The starting design is a nanobody set against an FeS cluster biogenesis domain-containing protein from Bacillota, which it meets mainly through CDR2 and CDR3. Every structure here, and every gain, loss or tie, is computed rather than measured.

Target: MKLEISPVAKKKLKEINKMNAPYLLLWYDTEGCGCGVNGIPMIRFINRLPNNYIEIENEEYKTVMEEQQATFFSDKMKLTVVNGMFRLTSPEGILNPFLPDRRVLNG

Starting nanobody: QLQLVESGGGLVQAGGSMRLSCAASGSISGLIMGWHRQAPGKQRELVAAIFLEYTYYDDSVKGRFTISRDNTKNTVYLQMNSLKVEDTAVYYCARLSFARGGPSGYWGQGTQVTVSS

This is the structural model for those sequences.
């Protein structure tokens, strides 16, 4: 499993990471209502690794996800910036077209 | 559960315009809302999406279609201009979710758009 980070996204990640968080987490956000439908792949900075994780190949940050969430993600992914907002894509389709800085910082 | 009802479809000549509406049963503020379409014998495809002030368009409709919303009316719109025969499809409003394989979501019943040459 691999995450490519574009040059523009790399610059933007460094700019917003003022607290120097060492890790990236890919996680599948369900809206918490239990209605059973809405989820979206997310990425965020974290300071502590989860208890059970797999590592995602990435040149910039140690990047992880919980193993049970791997089914929601593609084997190859790309983080880019479009119109000032992060976008997560894959060859199979768009994973998250609108990923705000606030969510990358705080989840 | 959020319920979605599409309206505004119909028959239009190529080059014409049409506006689709999607009435939601509850608040759409803070949600990713969008439009899919499905032509006969083809897979459903994401046409446009909106989140806050940000928009996304499929390349095939970019510059011709505009997605918008009115949070006070809980309504999403799709303005379709310079329509082509290949835009003929059932259009579905959706509260979007995403995963491996691309966008998915809860759909309305759809509204037929037919573009005649």
């Amino acid at each position: 499993m691999k995450l490519e980070i574009s040059p523009v996204a790399k610059k933007k990640l460094k700019e917003i990471n003022k607290m120097n968080a060492p890790y990236l987490l890919l996680w599948y956000d369900t809206e918490g209502c239990g209605c059973g439908v809405n989820g979206i792949p997310m990425i965020r900075f974290i300071n502590r690794l989860p208890n059970n994780y797999i590592e995602i190949e990435n040149e910039e940050y140690k990047t992880v996800m919980e193993e049970q969430q791997a089914t929601f993600f593609s084997d190859k992914m790309k983080l880019t910036v479009v119109n000032g907002m992060f976008r997560l894509t894959s060859p199979e389709g768009i994973l998250n077209p609108f990923l705000p800085d606030r969510r990358v910082l705080n989840g | 559960q959020l319920q979605l009802v599409e309206s505004g479809g119909g028959l239009v000549q190529a080059g014409g315009s049409m506006r689709l509406s999607c009435a939601a049963s509850g608040s759409i503020s803070g949600l990713i809302m969008g439009w899919h379409r499905q032509a006969p014998g083809k897979q459903r495809e994401l046409v446009a999406a909106i989140f806050l002030e940000y928009t996304y368009y499929d390349d095939s409709v970019k510059g011709r279609f505009t997605i918008s919303r009115d949070n006070t009316k809980n309504t999403v719109y799709l303005q379709m201009n310079s329509l082509k025969v290949e835009d003929t499809a059932v259009y579905y409003c959706a509260r979007l979710s995403f995963a491996r394989g691309g966008p998915s979501g809860y759909w309305g019943q759809g509204t037929q758009v037919t573009v005649s040459s």

Numbering is sequential along each chain, with no antibody scheme. The binder's Ile32, Ala49, Phe51, Tyr54 and Tyr56 gather around target Phe98. In CDR3, the binder's own Phe98 lies against target Ile40, Leu95 and Pro97, while the loop's backbone hydrogen-bonds to target Tyr28, Gly39 and Phe72. Binder Arg95 forms a salt bridge with target Glu31.

Each round makes one change to the baseline, the best binder so far.

## Round 1: G101H

Binder Gly101, in CDR3, only grazes target Glu92. According to the prediction, G101H makes the binder worse at holding the target. No reliable pose emerges, but the loop may need glycine's small size or backbone freedom here.

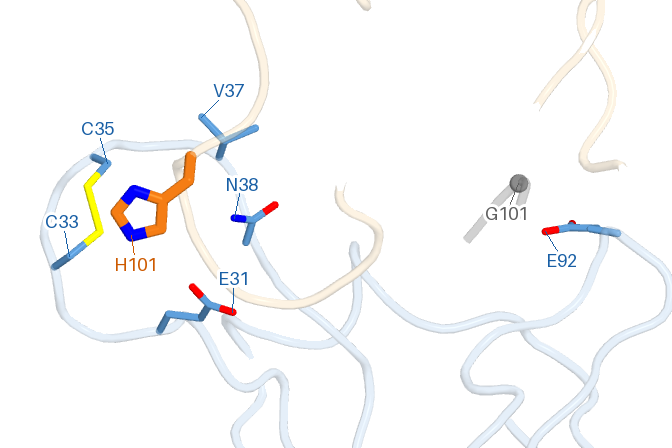
G101H overlaid on the earlier pose near target Glu31, Asn38 and Glu92, with the old residue gray, the new one orange and target residues blue. Each close-up shows one of several predicted models, with close polar atoms joined by dashes; a bond that most other predictions lack is treated as absent in the text.

## Round 2: S97F

Binder Ser97, in CDR3, rests on target Asn38 and Gly39. The S97F variant is predicted to bind far more tightly and becomes the baseline. Phenylalanine keeps both contacts and adds target Cys33, so the ring probably covers nonpolar surface that serine cannot reach.

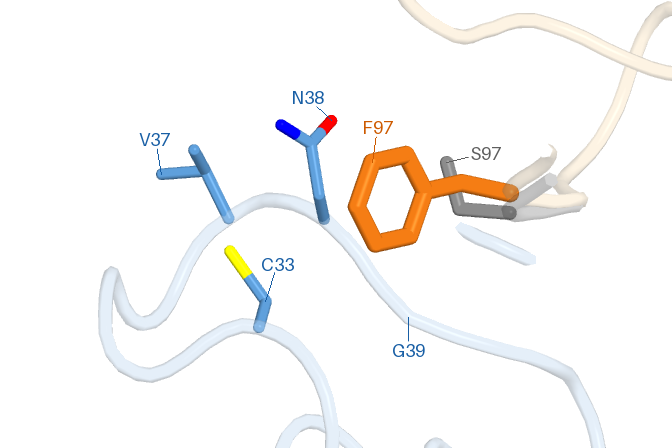
S97F beside target Cys33, Val37, Asn38 and Gly39.

## Round 3: L96A

Binder Leu96, in CDR3, has no consistent target contact. The computed effect of L96A on binding is unfavorable. Alanine brushes target Asn38, Gly39 and Ile40, and the pose moves. Binder Leu46 and Arg95 gain packing, but binder Phe97 loses target Cys33 and Gly39, and the hydrogen bond to target Tyr28 disappears. Leucine may therefore brace the loop.

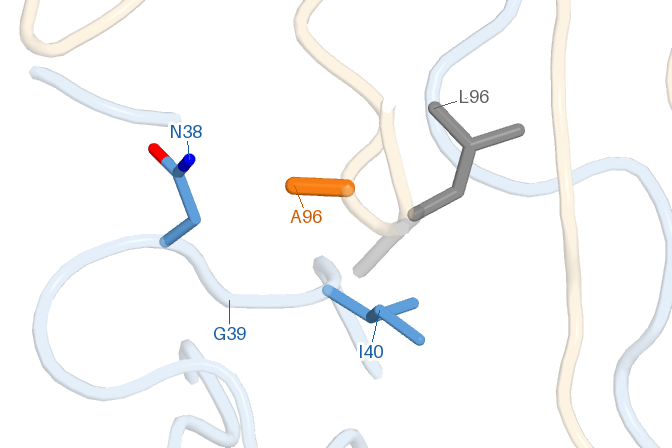
L96A near target Asn38, Gly39 and Ile40, with the old binder overlaid on the new pose.

## Round 4: F98N

Binder Phe98 sits against target Ile40, Ile94, Leu95 and Pro97, its backbone hydrogen-bonded to target Tyr28 and Gly39. With F98N, the binder is expected to bind far less tightly. Its placement becomes uncertain, and a small polar amide is probably a poor fit for this hydrophobic patch.

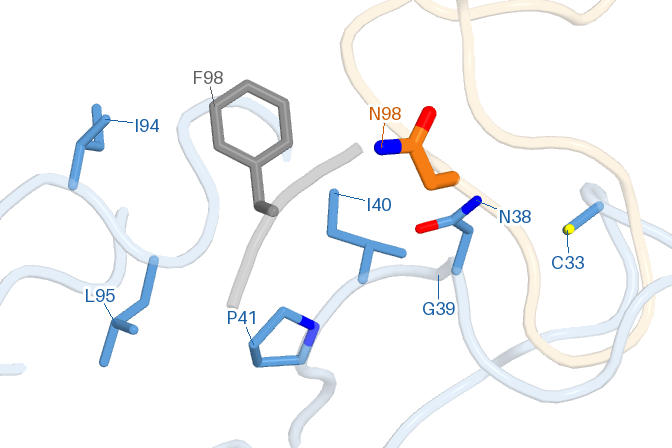
F98N overlaid on the earlier pose, among target Gly39, Ile40, Ile94 and Leu95.

## Round 5: Y54I

Binder Tyr54, in CDR2, leans on target Met85 and Phe98. Under Y54I, the modelled interface becomes much weaker. There is no dependable pose to inspect, but the result suggests that hydrophobicity alone cannot replace tyrosine's flat ring and reach.

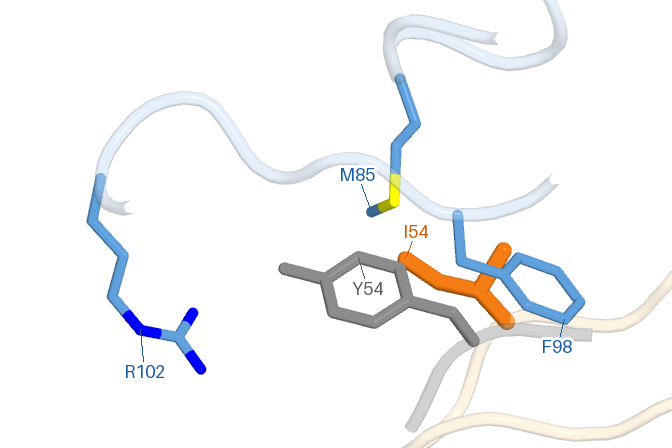
Y54I beside target Met85, Phe98 and Arg102.

## Round 6: A99G

Binder Ala99, in CDR3, touches target Tyr28. If A99G is built in, the target is predicted to find the binder a looser partner. Glycine makes only glancing contact with that tyrosine and its surroundings. Losing the methyl group likely costs packing and loosens the loop.

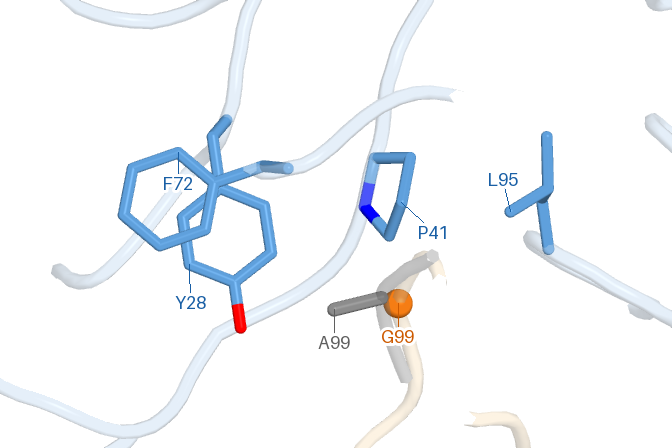
A99G among target Tyr28, Pro41, Phe72 and Leu95.

## Round 7: P103D

Binder Pro103, in CDR3, just reaches target Ile94. The prediction is that P103D leaves the binder much worse at holding the target. No clear pose results. Aspartate may both remove proline's backbone restraint and put a charge beside a hydrophobic residue.

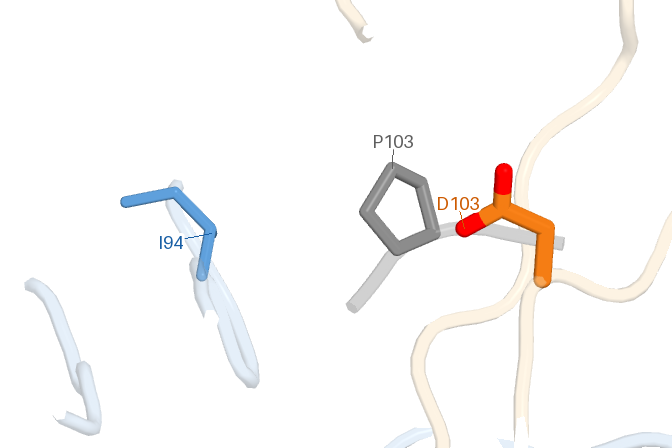
P103D beside target Ile94.

## Round 8: G101R

Binder Gly101 still skims target Glu92. The G101R variant should, by the calculation, bind far less tightly than the baseline. Arginine could in principle pair with the glutamate, but no trustworthy pose supports that. Since histidine also loses, glycine's compactness or flexibility seems to matter most.

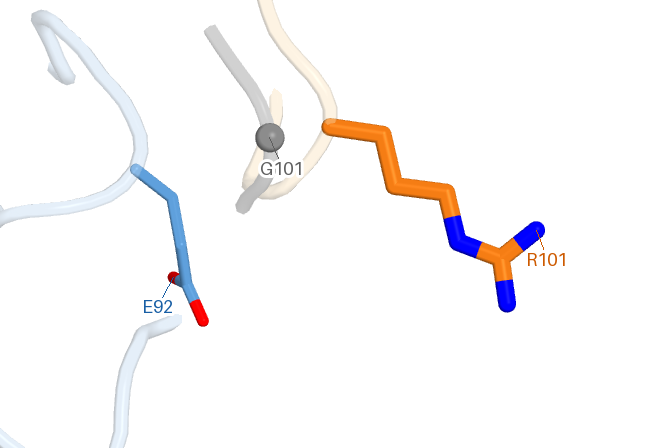
G101R beside target Glu92.

## Round 9: F97N

Binder Phe97 covers target Cys33, Asn38 and Gly39. The predicted effect of F97N is strongly unfavorable. The complex cannot be placed with confidence. Like serine, asparagine is small and polar, and probably leaves uncovered the surface that the ring buries.

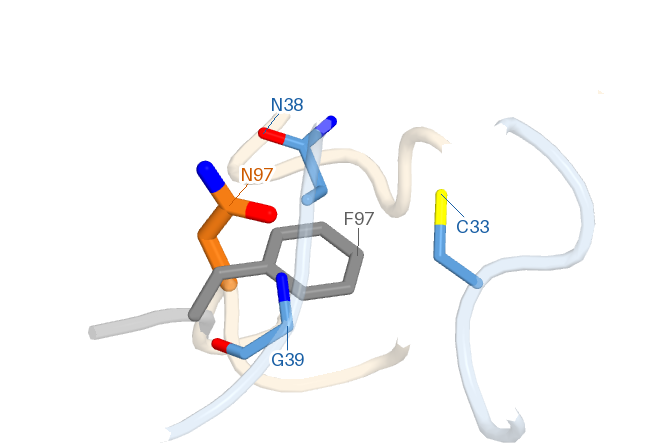
F97N overlaid on the earlier pose, beside target Cys33, Asn38 and Gly39.

## Round 10: R100W

Binder Arg100, in CDR3, lies along target Phe72 and Phe73, shares a backbone hydrogen bond with the former, and forms a salt bridge with target Glu92. With R100W, binding is expected to be much looser. Tryptophan keeps none of these contacts and merely grazes target Tyr28. The pose shifts, costing binder Arg95 its hydrogen bond to target Gly32 and binder Phe98 its contact with target Ile94. The site appears to suit a flexible cation better than a bulky ring.

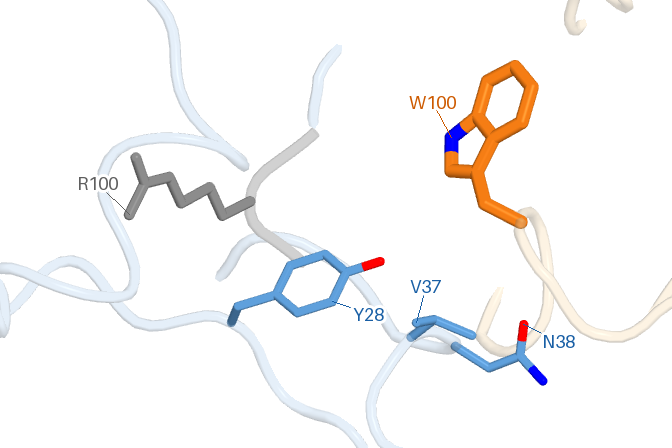
R100W near target Tyr28, Val37 and Asn38, with the old binder overlaid on the new pose.

## Round 11: Y56R

Binder Tyr56, in CDR2, contacts target Arg87, Ile94 and Phe98. Under Y56R, the interface is predicted to weaken greatly. No reliable pose is available, though lost aromatic packing and repulsion from target Arg87 are both plausible causes.

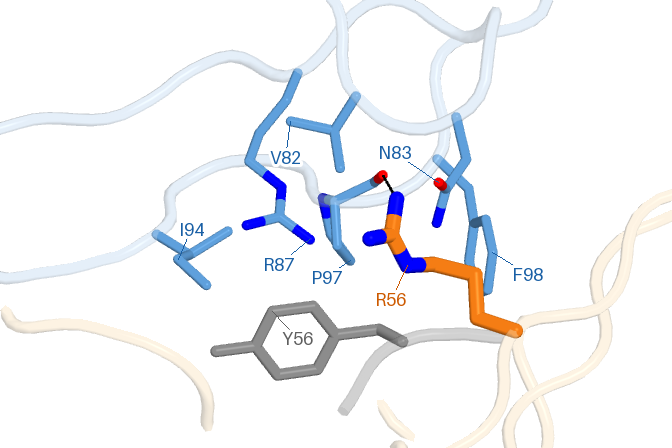
Y56R among target Arg87, Ile94, Pro97 and Phe98.

## Round 12: L31Y

Binder Leu31, in CDR1, makes no lasting target contact. With L31Y engineered in, the target is expected to find an essentially unchanged partner. Tyrosine forms no steady contact either, which likely explains the tie. The baseline keeps leucine.

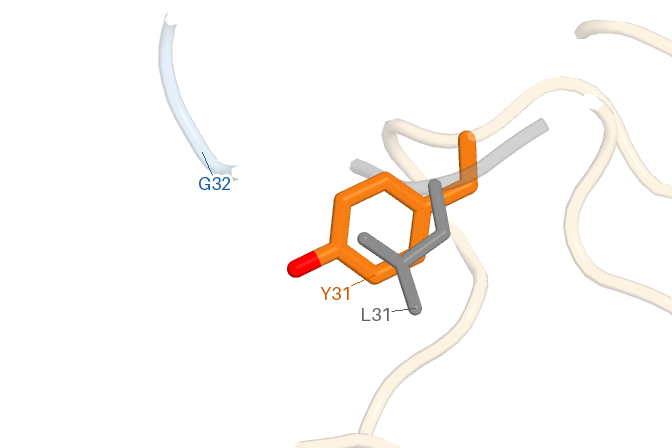
L31Y near target Gly32.

## Round 13: Y54A

Binder Tyr54 rests against target Met85 and Phe98. According to the prediction, Y54A makes the binder far worse at holding the target. Alanine touches the same two residues, so the contacts alone do not explain the loss. Together with Y54I, it suggests that tyrosine's size and shape matter.

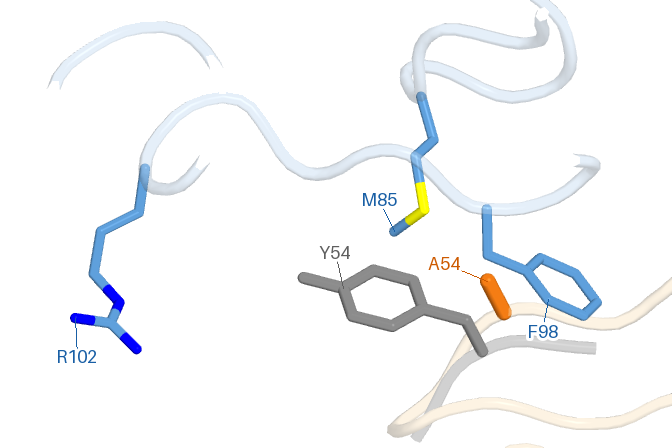
Y54A beside target Met85, Phe98 and Arg102.

## Round 14: F97R

Binder Phe97 lies over target Cys33, Asn38 and Gly39. The F97R variant is predicted to bind less tightly than the baseline. Arginine only skims target Cys35, Gly36, Val37 and Gly39. Binder Ile32 and Tyr54 gain packing, but binder Arg95 loses its hydrogen bond to target Gly32. Arginine's long aliphatic stem may partly mimic the ring, making the loss milder than with asparagine.

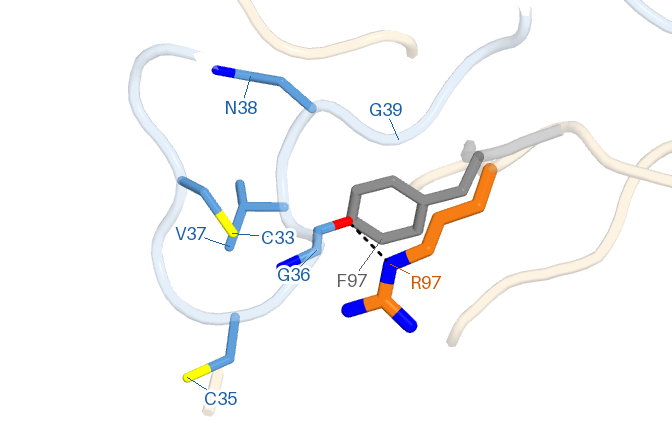
F97R along the target stretch from Cys33 to Gly39.

## Round 15: G102F

Binder Gly102, in CDR3, lightly touches target Glu92, Gly93 and Ile94. G102F is computed to be strongly unfavorable for binding. It yields no convincing pose, perhaps because the loop passes too close to the target to fit a ring.

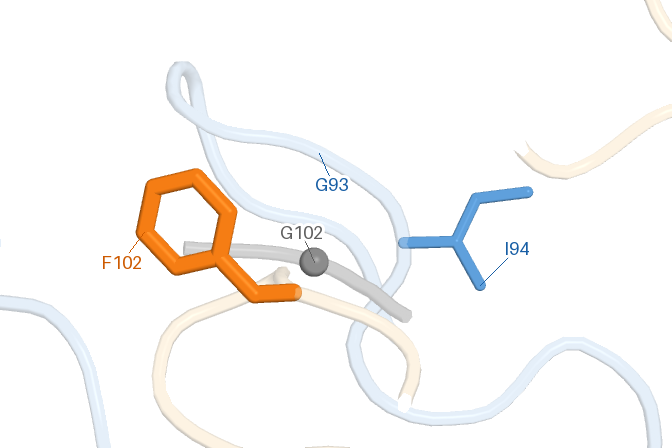
G102F beside target Gly93 and Ile94.

## Round 16: F51W

Binder Phe51, in CDR2, sits on target Phe98 and Pro100. With F51W, the binder is expected to bind more tightly, and the change is kept. Tryptophan retains both contacts and reaches target Arg103. Binder Tyr54 gains target Pro100 and a hydrogen bond to target Arg102, and binder Pro103 settles against target Ile94, although binder Phe97 loses target Gly39. The larger ring probably extends the aromatic cluster toward the target's C-terminal helix.

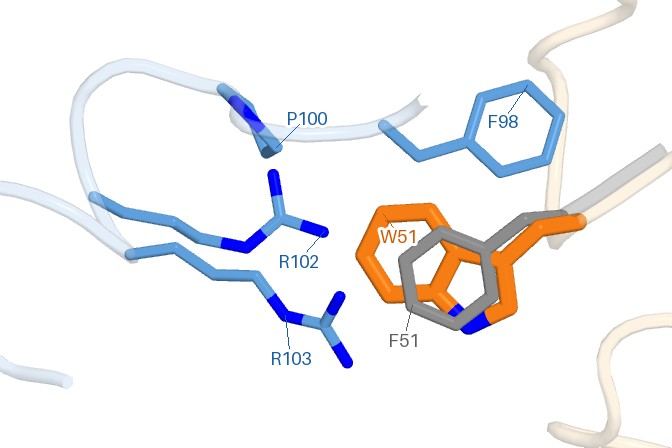
F51W among target Phe98, Pro100, Arg102 and Arg103.

## What the predictions favor

The best design carries S97F and F51W. It is predicted to bind far better than the start, with moderate confidence in the modelled interface.

Final nanobody: QLQLVESGGGLVQAGGSMRLSCAASGSISGLIMGWHRQAPGKQRELVAAIWLEYTYYDDSVKGRFTISRDNTKNTVYLQMNSLKVEDTAVYYCARLFFARGGPSGYWGQGTQVTVSS

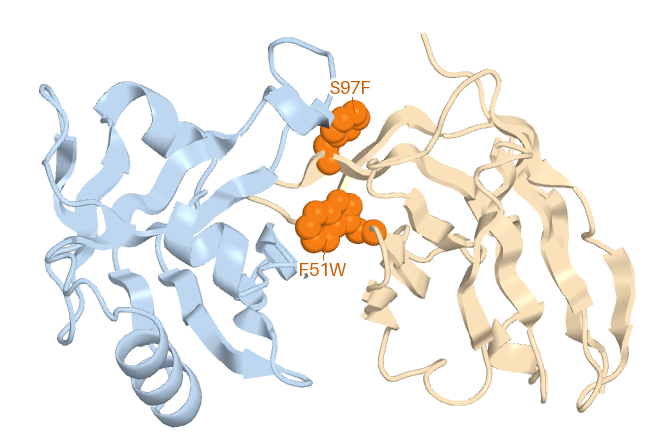
The final complex, with the target pale blue, the binder pale orange, and binder Trp51 and Phe97 as orange spheres.

The predictions favor two aromatic groups on the binder. In CDR2, Trp51, Tyr54 and Tyr56 surround target Phe98. In CDR3, Phe97 covers target Cys33, Cys35 and Asn38, while binder Phe98 occupies the hydrophobic patch around target Ile40 and Leu95.

The rest of CDR3 appears to position those rings and the loop's backbone hydrogen bonds. Among the residues tried, the predictions prefer leucine at 96, alanine at 99, arginine at 100, glycine at 101 and 102, and proline at 103. Binder position 31, in CDR1, tolerates leucine or tyrosine.

They disfavor trading the interface aromatics for small, branched or charged side chains, replacing binder Arg100 with a bulky ring, and adding bulk or charge to the binder's Gly101–Pro103 stretch.